# Reshaping a minibinder against an HTH hxlR-type protein

A phenylalanine sits on one of the helices of the target site, in the company of a proline, two leucines and several arginines. The target is an HTH hxlR-type domain-containing protein from the Terrabacteria group, and the binder is a helical miniprotein of 80 residues. All structures and outcomes here are computed predictions, not laboratory measurements.

Target sequence: MKRAEGRSTCPTNFTVETFGDSWSLLIMRDLLTLGKHTFGEFLRSEERIGPSVLTDRLARLERSGIIVRTPSETDGRKVTYSATERGIEAIPLLYEAARWGLGGVPIEEDDPWEAVMAMDRHDVLDAWQQAVREGGSLLGGAESAFARLNARAGAVVDGWPGTALTRST

Starting binder: GIEEMIEEVKEYFEKLIEMAEEKGNEEIKEKLEKKYKDFLRFYDYILHDDRESEEQKEEDMLIFLNDYHNFLKEMEEELQ

The two are predicted to dock like this:
Amino acid sequence: MKRAEGRSTCPTNFTVETFGDSWSLLIMRDLLTLGKHTFGEFLRSEERIGPSVLTDRLARLERSGIIVRTPSETDGRKVTYSATERGIEAIPLLYEAARWGLGGVPIEEDDPWEAVMAMDRHDVLDAWQQAVREGGSLLGGAESAFARLNARAGAVVDGWPGTALTRST
Amino acid sequence: GIEEMIEEVKEYFEKLIEMAEEKGNEEIKEKLEKKYKDFLRFYDYILHDDRESEEQKEEDMLIFLNDYHNFLKEMEEELQ
């Protein structure tokens, strides 16, 4: 969908028409934050998206140029999804959505988003975007952007008890 | 088992597409045809995911089949 084809040309309205349903941003969160890439991985979201809704939302995000589907060279039935550069541009949106959401009802003290928000915003966004371009994510795995930021913090603060702040979840 | 459930969902799609055609309901017929194409494509994505155990793929498939069966029940009610 192009901006001119929406209800108005307002860029905020374009964002709402792209991500304003209950699922599209959560799919992008799973991809960009947790490193999910396959239909089965998205299906197992904590929010339990229905399979038929998931198929529709993945197709919409692909048509909008936000994600790309890559079939395996050896078997076209083996498919992964990854973010395009346009999709990577949603990272600051996800960051601010989480920041706003943390201002709501208090949650468990071990929320990984609180640890992320304790870091410098510019550093987080840069490391996150770079990780995704390299096939990684913010929180997924030992080579996540969060793990790398914590390792750098520990190395810079020599002798200080503020060791790398990591939370595996 | 699961193979029987897959065939049941396929047969249900084909029955409802035929019923929509017989009733002249092009809107529901097109909706069913689009969903059937998606079902067949994404069924393959679950089945051929080498990164998952056979147990996990079976669990994913059961969730998938149940969701599409419920969609078909809703479409049948709309056709009645």
């Amino acid at each position: 969908m192009k901006r001119a084809e929406g209800r108005s040309t307002c860029p905020t309205n374009f964002t709402v028409e792209t991500f304003g349903d209950s699922w599209s941003l959560l799919i992008m969160r799973d991809l960009l934050t947790l490193g999910k890439h396959t239909f089965g991985e998205f299906l197992r979201s904590e929010e339990r998206i229905g399979p038929s809704v998931l198929t529709d939302r993945l197709a919409r995000l692909e048509r909008s140029g936000i994600i790309v589907r890559t079939p395996s060279e050896t078997d076209g039935r083996k498919v992964t999804y990854s973010a395009t550069e346009r999709g990577i541009e949603a990272i600051p949106l996800l960051y601010e959505a989480a920041r706003w959401g943390l201002g709501g009802v208090p949650i468990e003290e071990d929320d990984p988003w609180e640890a992320v928000m304790a870091m410098d915003r510019h550093d987080v966004l840069d490391a996150w975007q770079q990780a995704v371009r390299e096939g990684g994510s913010l929180l997924g795995g030992a080579e996540s952007a969060f793990a790398r930021l914590n390792a750098r913090a520990g190395a810079v603060v020599d002798g200080w008890p503020g060791t790398a702040l990591t939370r595996s979840t | 088992g699961i193979e029987e459930m897959i065939e049941e969902v396929k047969e249900y799609f084909e029955k409802l597409i035929e019923m929509a055609e017989e009733k002249g309901n092009e809107e529901i017929k097109e909706k069913l045809e689009k969903k059937y194409k998606d079902f067949l494509r994404f069924y393959d994505y679950i089945l051929h995911d080498d990164r998952e155990s056979e147990e996990q793929k079976e669990e994913d498939m059961l969730i998938f089949l149940n969701d599409y069966h419920n969609f078909l029940k809703e479409m049948e009610e709309e056709l009645q």

That phenylalanine, F39, meets binder residues F42 and I46 from helix 2 and F64 from helix 3. Each variant changes the incumbent, meaning the best design so far.

## D49->F + D67->G

This pair is inferior to the starting design by the score. Binder D49, in the loop, hydrogen-bonds to target T38, while D67 on helix 3 rests on target P51 and hydrogen-bonds to S52. Neither new side chain can make such bonds, and glycine may weaken the helix. The variant cannot be placed reliably, so these reasons are inferences.

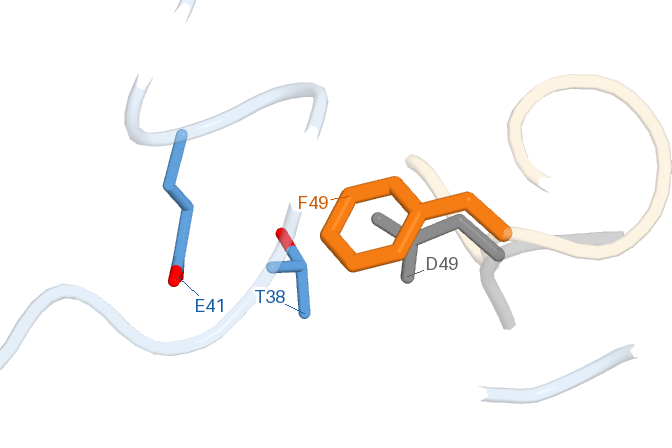
D49->F overlaid on the earlier pose near target T38 and E41, with the old side chain gray, the new one orange and target residues blue. Throughout, dashed lines are the polar contacts of just the one model drawn; only those that persist from model to model count as bonds in the text.

## I46->F + Q56->W

Predicted affinity decreases. In the incumbent, I46 lies against target F39, and Q56 on helix 3 against target R44. The larger rings may crowd these spots, although their positions are uncertain.

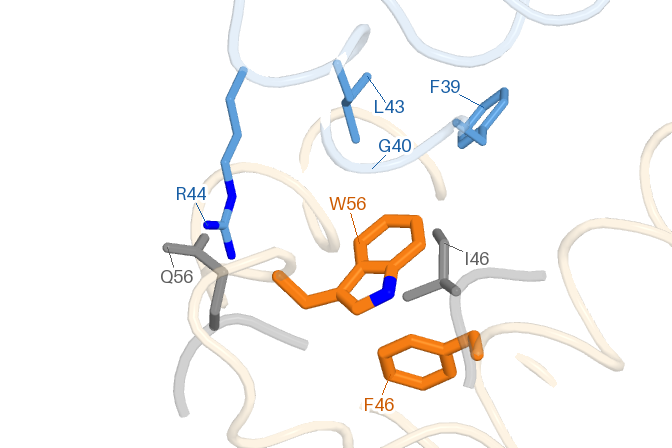
Q56->W + I46->F with target F39, G40, L43 and R44.

## E52->D + Q56->F

These changes are predicted to impair binding. Both involve target R44, which forms a salt bridge with binder loop residue E52 and touches Q56. Aspartate keeps the charge with less reach, and phenylalanine replaces a flexible polar group. No dependable pose shows which matters.

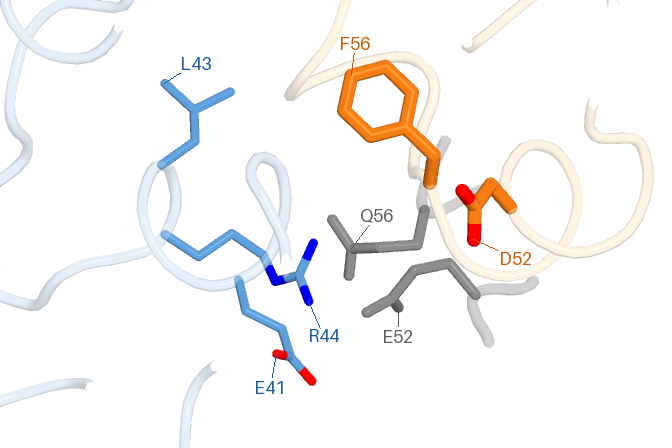
E52->D + Q56->F overlaid on the earlier pose, beside target E41, L43 and R44.

## D49->S + D60->F

By the score, this variant is inferior. Binder D60 on helix 3 touches target L43 and pairs with R44, a salt bridge that phenylalanine cannot form. Serine may also miss the bond that D49 makes to target T38, but the new interface is unresolved.

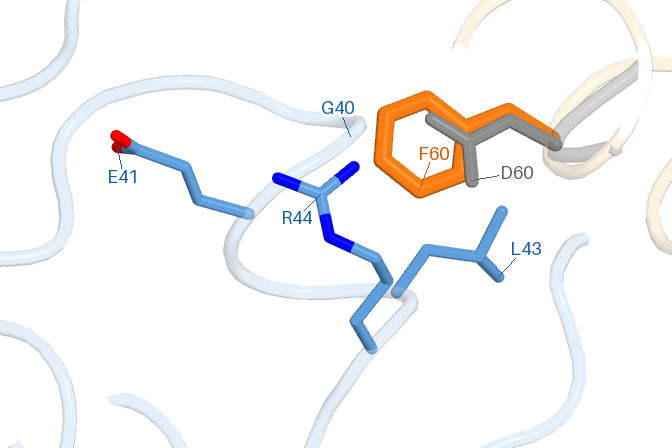
D60->F overlaid on the earlier pose, among target G40, E41, L43 and R44.

## Y45->E + I63->V

Predicted affinity increases, and this variant becomes the incumbent. On helix 2, Y45 hydrogen-bonds to target R69 and leans on R69 and V79. Glutamate keeps the V79 contact, forms a salt bridge with R69, and touches and hydrogen-bonds to target Y81. On helix 3, valine touches target P51 just as isoleucine does.

Elsewhere, binder R41 gains a hydrogen bond to target Y81, and binder E52 trades its closeness to the like-charged target E41 for contact with G40. Placing an acid opposite R69 is a plausible source of the gain, though the two changes are not tested apart.

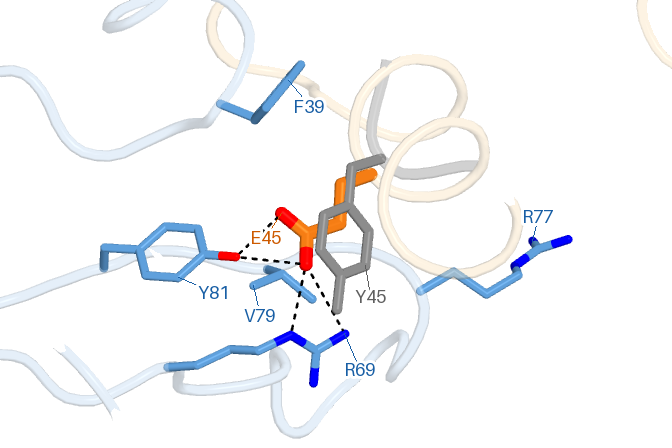
Y45->E with target F39, R69, R77, V79 and Y81.

## I46->L + F64->I

This variant is far inferior to the new incumbent by the score. Binder I46 and F64 both touch target F39, and F64 also reaches P51. The replacements remain hydrophobic, yet no trustworthy pose emerges, suggesting that shape matters here as well as oiliness.

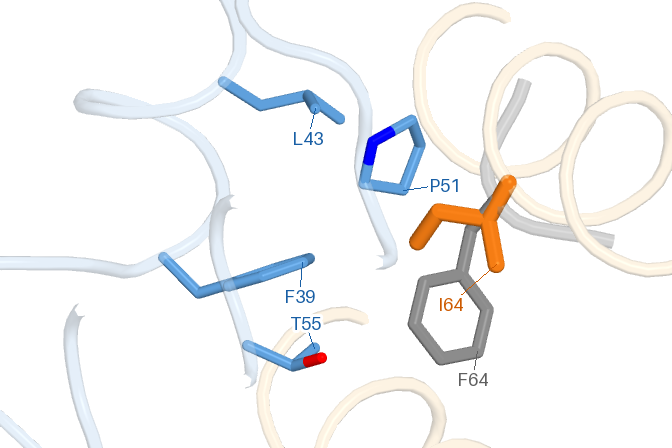
F64->I with target F39, L43, P51 and T55.

## I46->L + F64->Y

Predicted affinity decreases sharply, and the binding geometry is again uncertain. Tyrosine keeps the ring but would bring a hydroxyl toward the nonpolar target F39 and P51. Because this variant shares I46->L with the previous one, the leucine could also account for both losses.

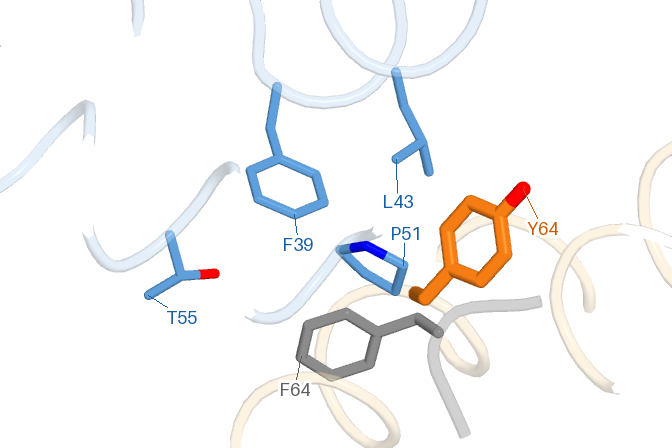
F64->Y with target F39, L43, P51 and T55.

## H48->D + Q56->D

The two aspartates are predicted to impair binding. At the end of helix 2, D48 still touches target R77 and K78 but lacks the histidine's hydrogen bond to R77. Binder D56 stays against target R44, exchanging a backbone hydrogen bond for a salt bridge. An extra charge pair does not guarantee a gain, perhaps because it must pay for lost bonds and displaced water.

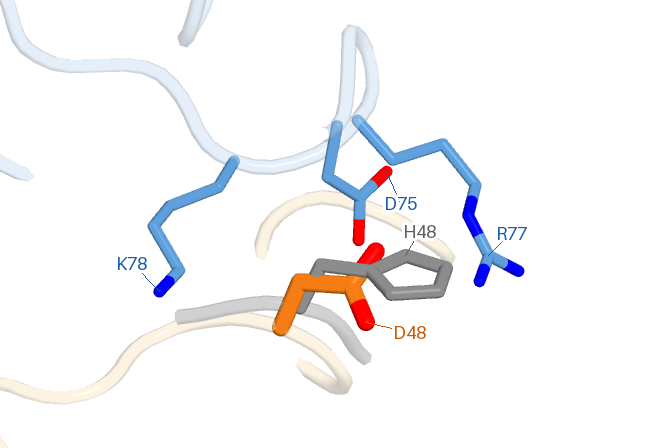
H48->D with target D75, R77 and K78.

## D49->R + Y68->F

A large decrease in predicted affinity follows, with no reliable pose. Binder Y68 on helix 3 touches target S52 and hydrogen-bonds to T55, and phenylalanine lacks its hydroxyl. Arginine replaces the acid bonded to target T38 and adds positive charge near a basic surface. Either could be costly.

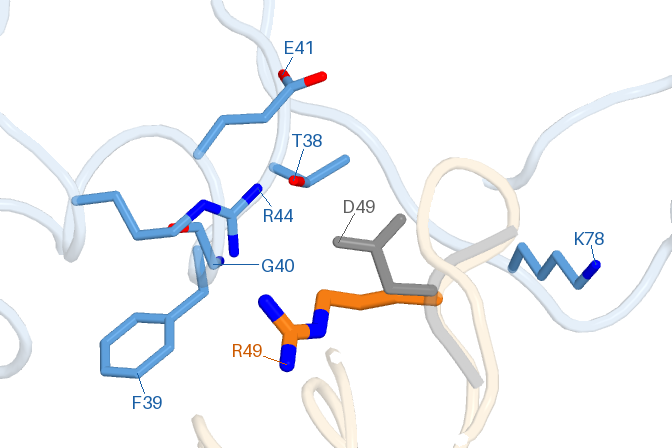
D49->R with target T38, F39, G40, E41, R44 and K78.

## I46->M + E59->S

This combination is inferior by the score. Methionine maintains contact with target F39, but serine on helix 3 gives up the salt bridge between E59 and target R44. The binder's loop also loses contacts, from R51 to target G35 and E41 and from E52 to target G40, while E52 again approaches the like-charged E41. These losses may together explain the result.

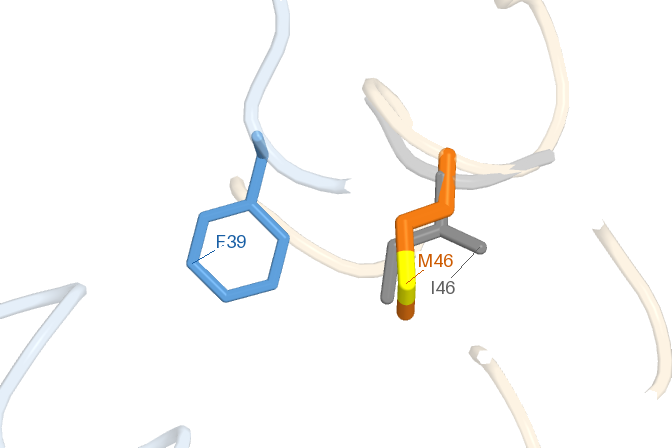
I46->M beside target F39.

## R41->V + I46->F

These changes are predicted to impair binding severely. Binder R41 on helix 2 sits near the like-charged target R69, but it also pairs with E62 and hydrogen-bonds to Y81. Valine would remove the bonds along with the repulsion, and F46 may crowd target F39. The pose is too uncertain to confirm either idea.

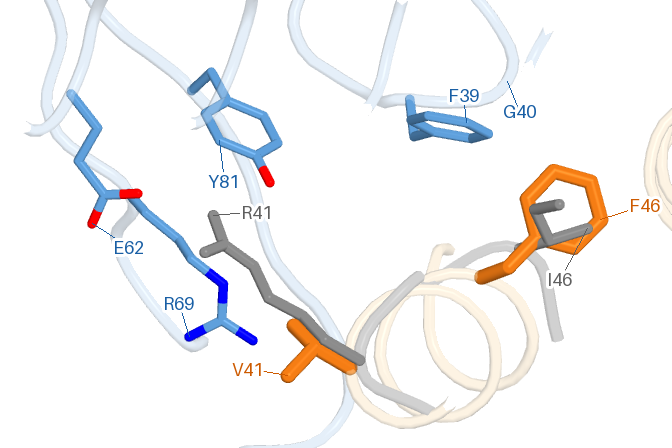
R41->V + I46->F overlaid on the earlier pose, with target F39, G40, E62, R69 and Y81.

## D38->L + H48->F

This variant is superior by the score, and both changes carry forward. On helix 2, D38 only grazes target T55, whereas leucine settles against T55 and D56. Better packing and removal of an acid near target D56 may both help. F48 stays on target R77 but loses the histidine's hydrogen bond and its contact with K78.

Binder K35 gains a hydrogen bond to the backbone of target S52. The gain comes despite loop residues R51 and E52 losing contacts with target G35, E41 and G40, and E52 nearing the negative charge of E41.

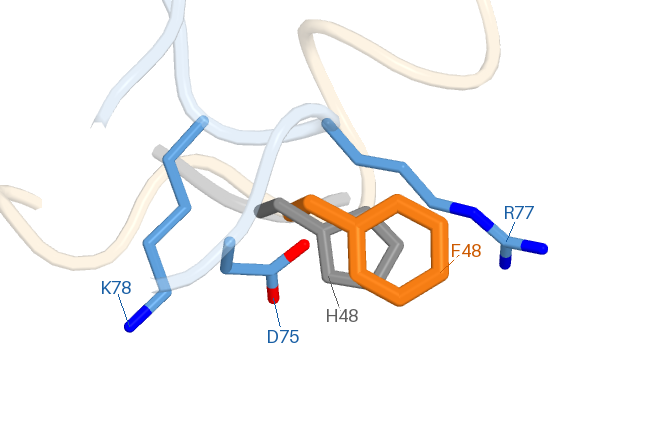
H48->F with target D75, R77 and K78.

## K35->N + D60->Y

Predicted affinity decreases. On helix 2, K35 bonds to the backbone of target S52 and pairs with target D56, while asparagine makes no lasting contact. Y60 touches target G40, L43 and R44, but has a hydrogen bond to R44 in place of the salt bridge, and binder Q56 loses touch with R44. The broader packing apparently cannot offset these losses.

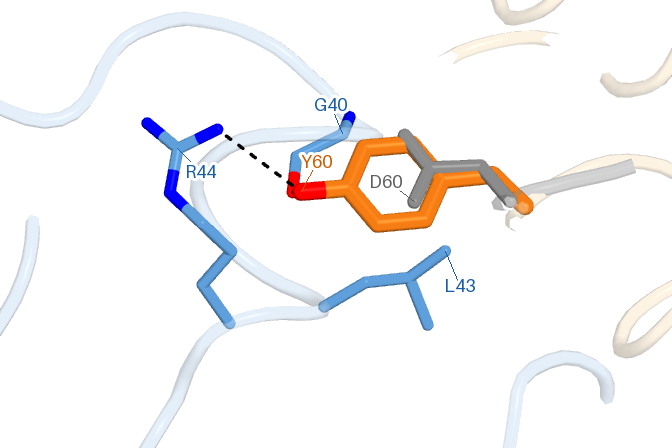
D60->Y with target G40, L43 and R44.

## E45->Y + V63->I

Restoring these starting residues is predicted to impair binding. Tyrosine hydrogen-bonds to target R69 again, forfeiting the salt bridge and the contacts with Y81, while position 63 stays on target P51. Binder R41 and D44 gain contacts with target R69 and R77 respectively, seemingly too little to compensate. The E45 and V63 pair is thus favored in a second background.

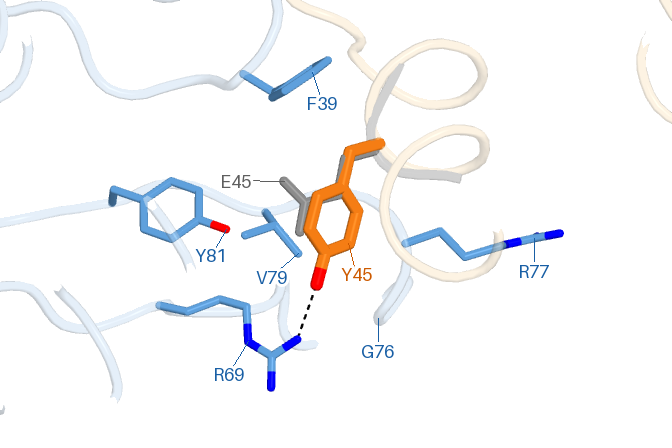
E45->Y with target F39, R69, R77, V79 and Y81.

## K34->Y + K35->F

Predicted affinity increases greatly, making this variant the incumbent. On helix 2, K34 has no persistent partner, but tyrosine lies against target D56 and hydrogen-bonds to both D56 and R63. F35 keeps contact with target D56 while giving up the lysine's salt bridge and its bond to S52. Binder D49 also lets go of target T38.

The rings may help by extending the interface along the target helix that carries D56 and R63, although neither change can be credited alone.

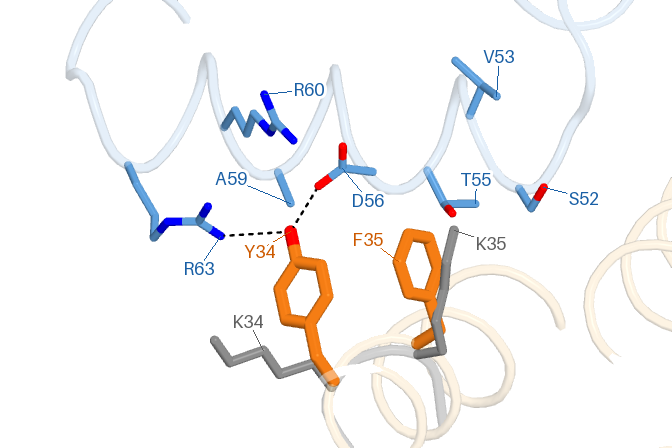
K34->Y + K35->F with target S52, T55, D56, A59, R60 and R63.

## Y36->K + F48->H

Predicted affinity is essentially unchanged, so the incumbent stays. Position 36 on helix 2 has no stable target contact with either side chain. Histidine at 48 touches target R77 and recovers its hydrogen bond. The tie hints that L38 contributed more than F48 to their joint gain, though the change at 36 leaves this unproven.

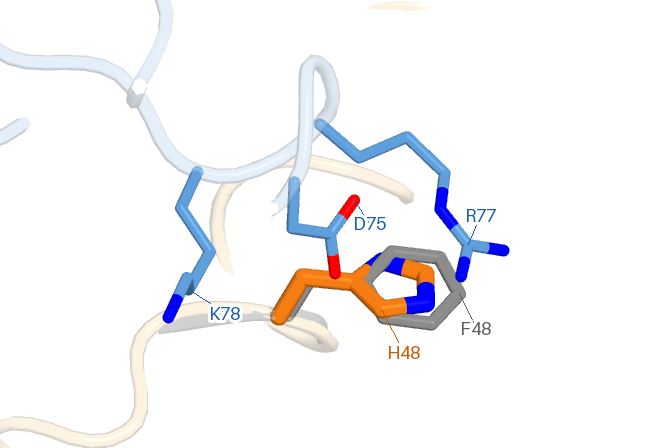
F48->H with target D75, R77 and K78.

## The resulting design

The best design carries K34->Y + K35->F + D38->L + Y45->E + H48->F + I63->V and is far superior to the start by the score.

Final binder: GIEEMIEEVKEYFEKLIEMAEEKGNEEIKEKLEYFYKLFLRFYDEILFDDRESEEQKEEDMLVFLNDYHNFLKEMEEELQ

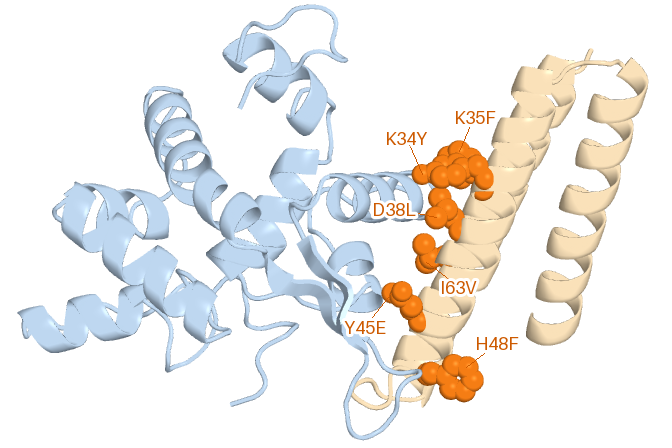
The final complex, with the target pale blue, the binder pale orange and side chains that differ from the start as orange spheres.

## What this target wants from a binder

The predictions favor a closely fitted hydrophobic center: binder F42, I46 and F64 around target F39, with V63 and F64 on target P51. Along helix 2, they favor tyrosine at 34, phenylalanine at 35 and leucine at 38 facing target T55, D56 and R63, and glutamate at 45 facing target R69 and Y81. Either phenylalanine or histidine appears to suit position 48, against target R77.

Polar side chains complete the modelled interface. Binder R41 pairs with target E62, D50 with target K78, and E52 and D60 with target R44, while D67 and Y68 hydrogen-bond to target S52 and T55.

Every variant that alters binder I46, D49, Q56, D60 or F64 is inferior by the score, though always with a second change present. With that caution, the predictions argue against reshaping the cluster on target F39, placing bulky rings opposite target R44, or stripping the polar groups from binder positions 41, 67 and 68.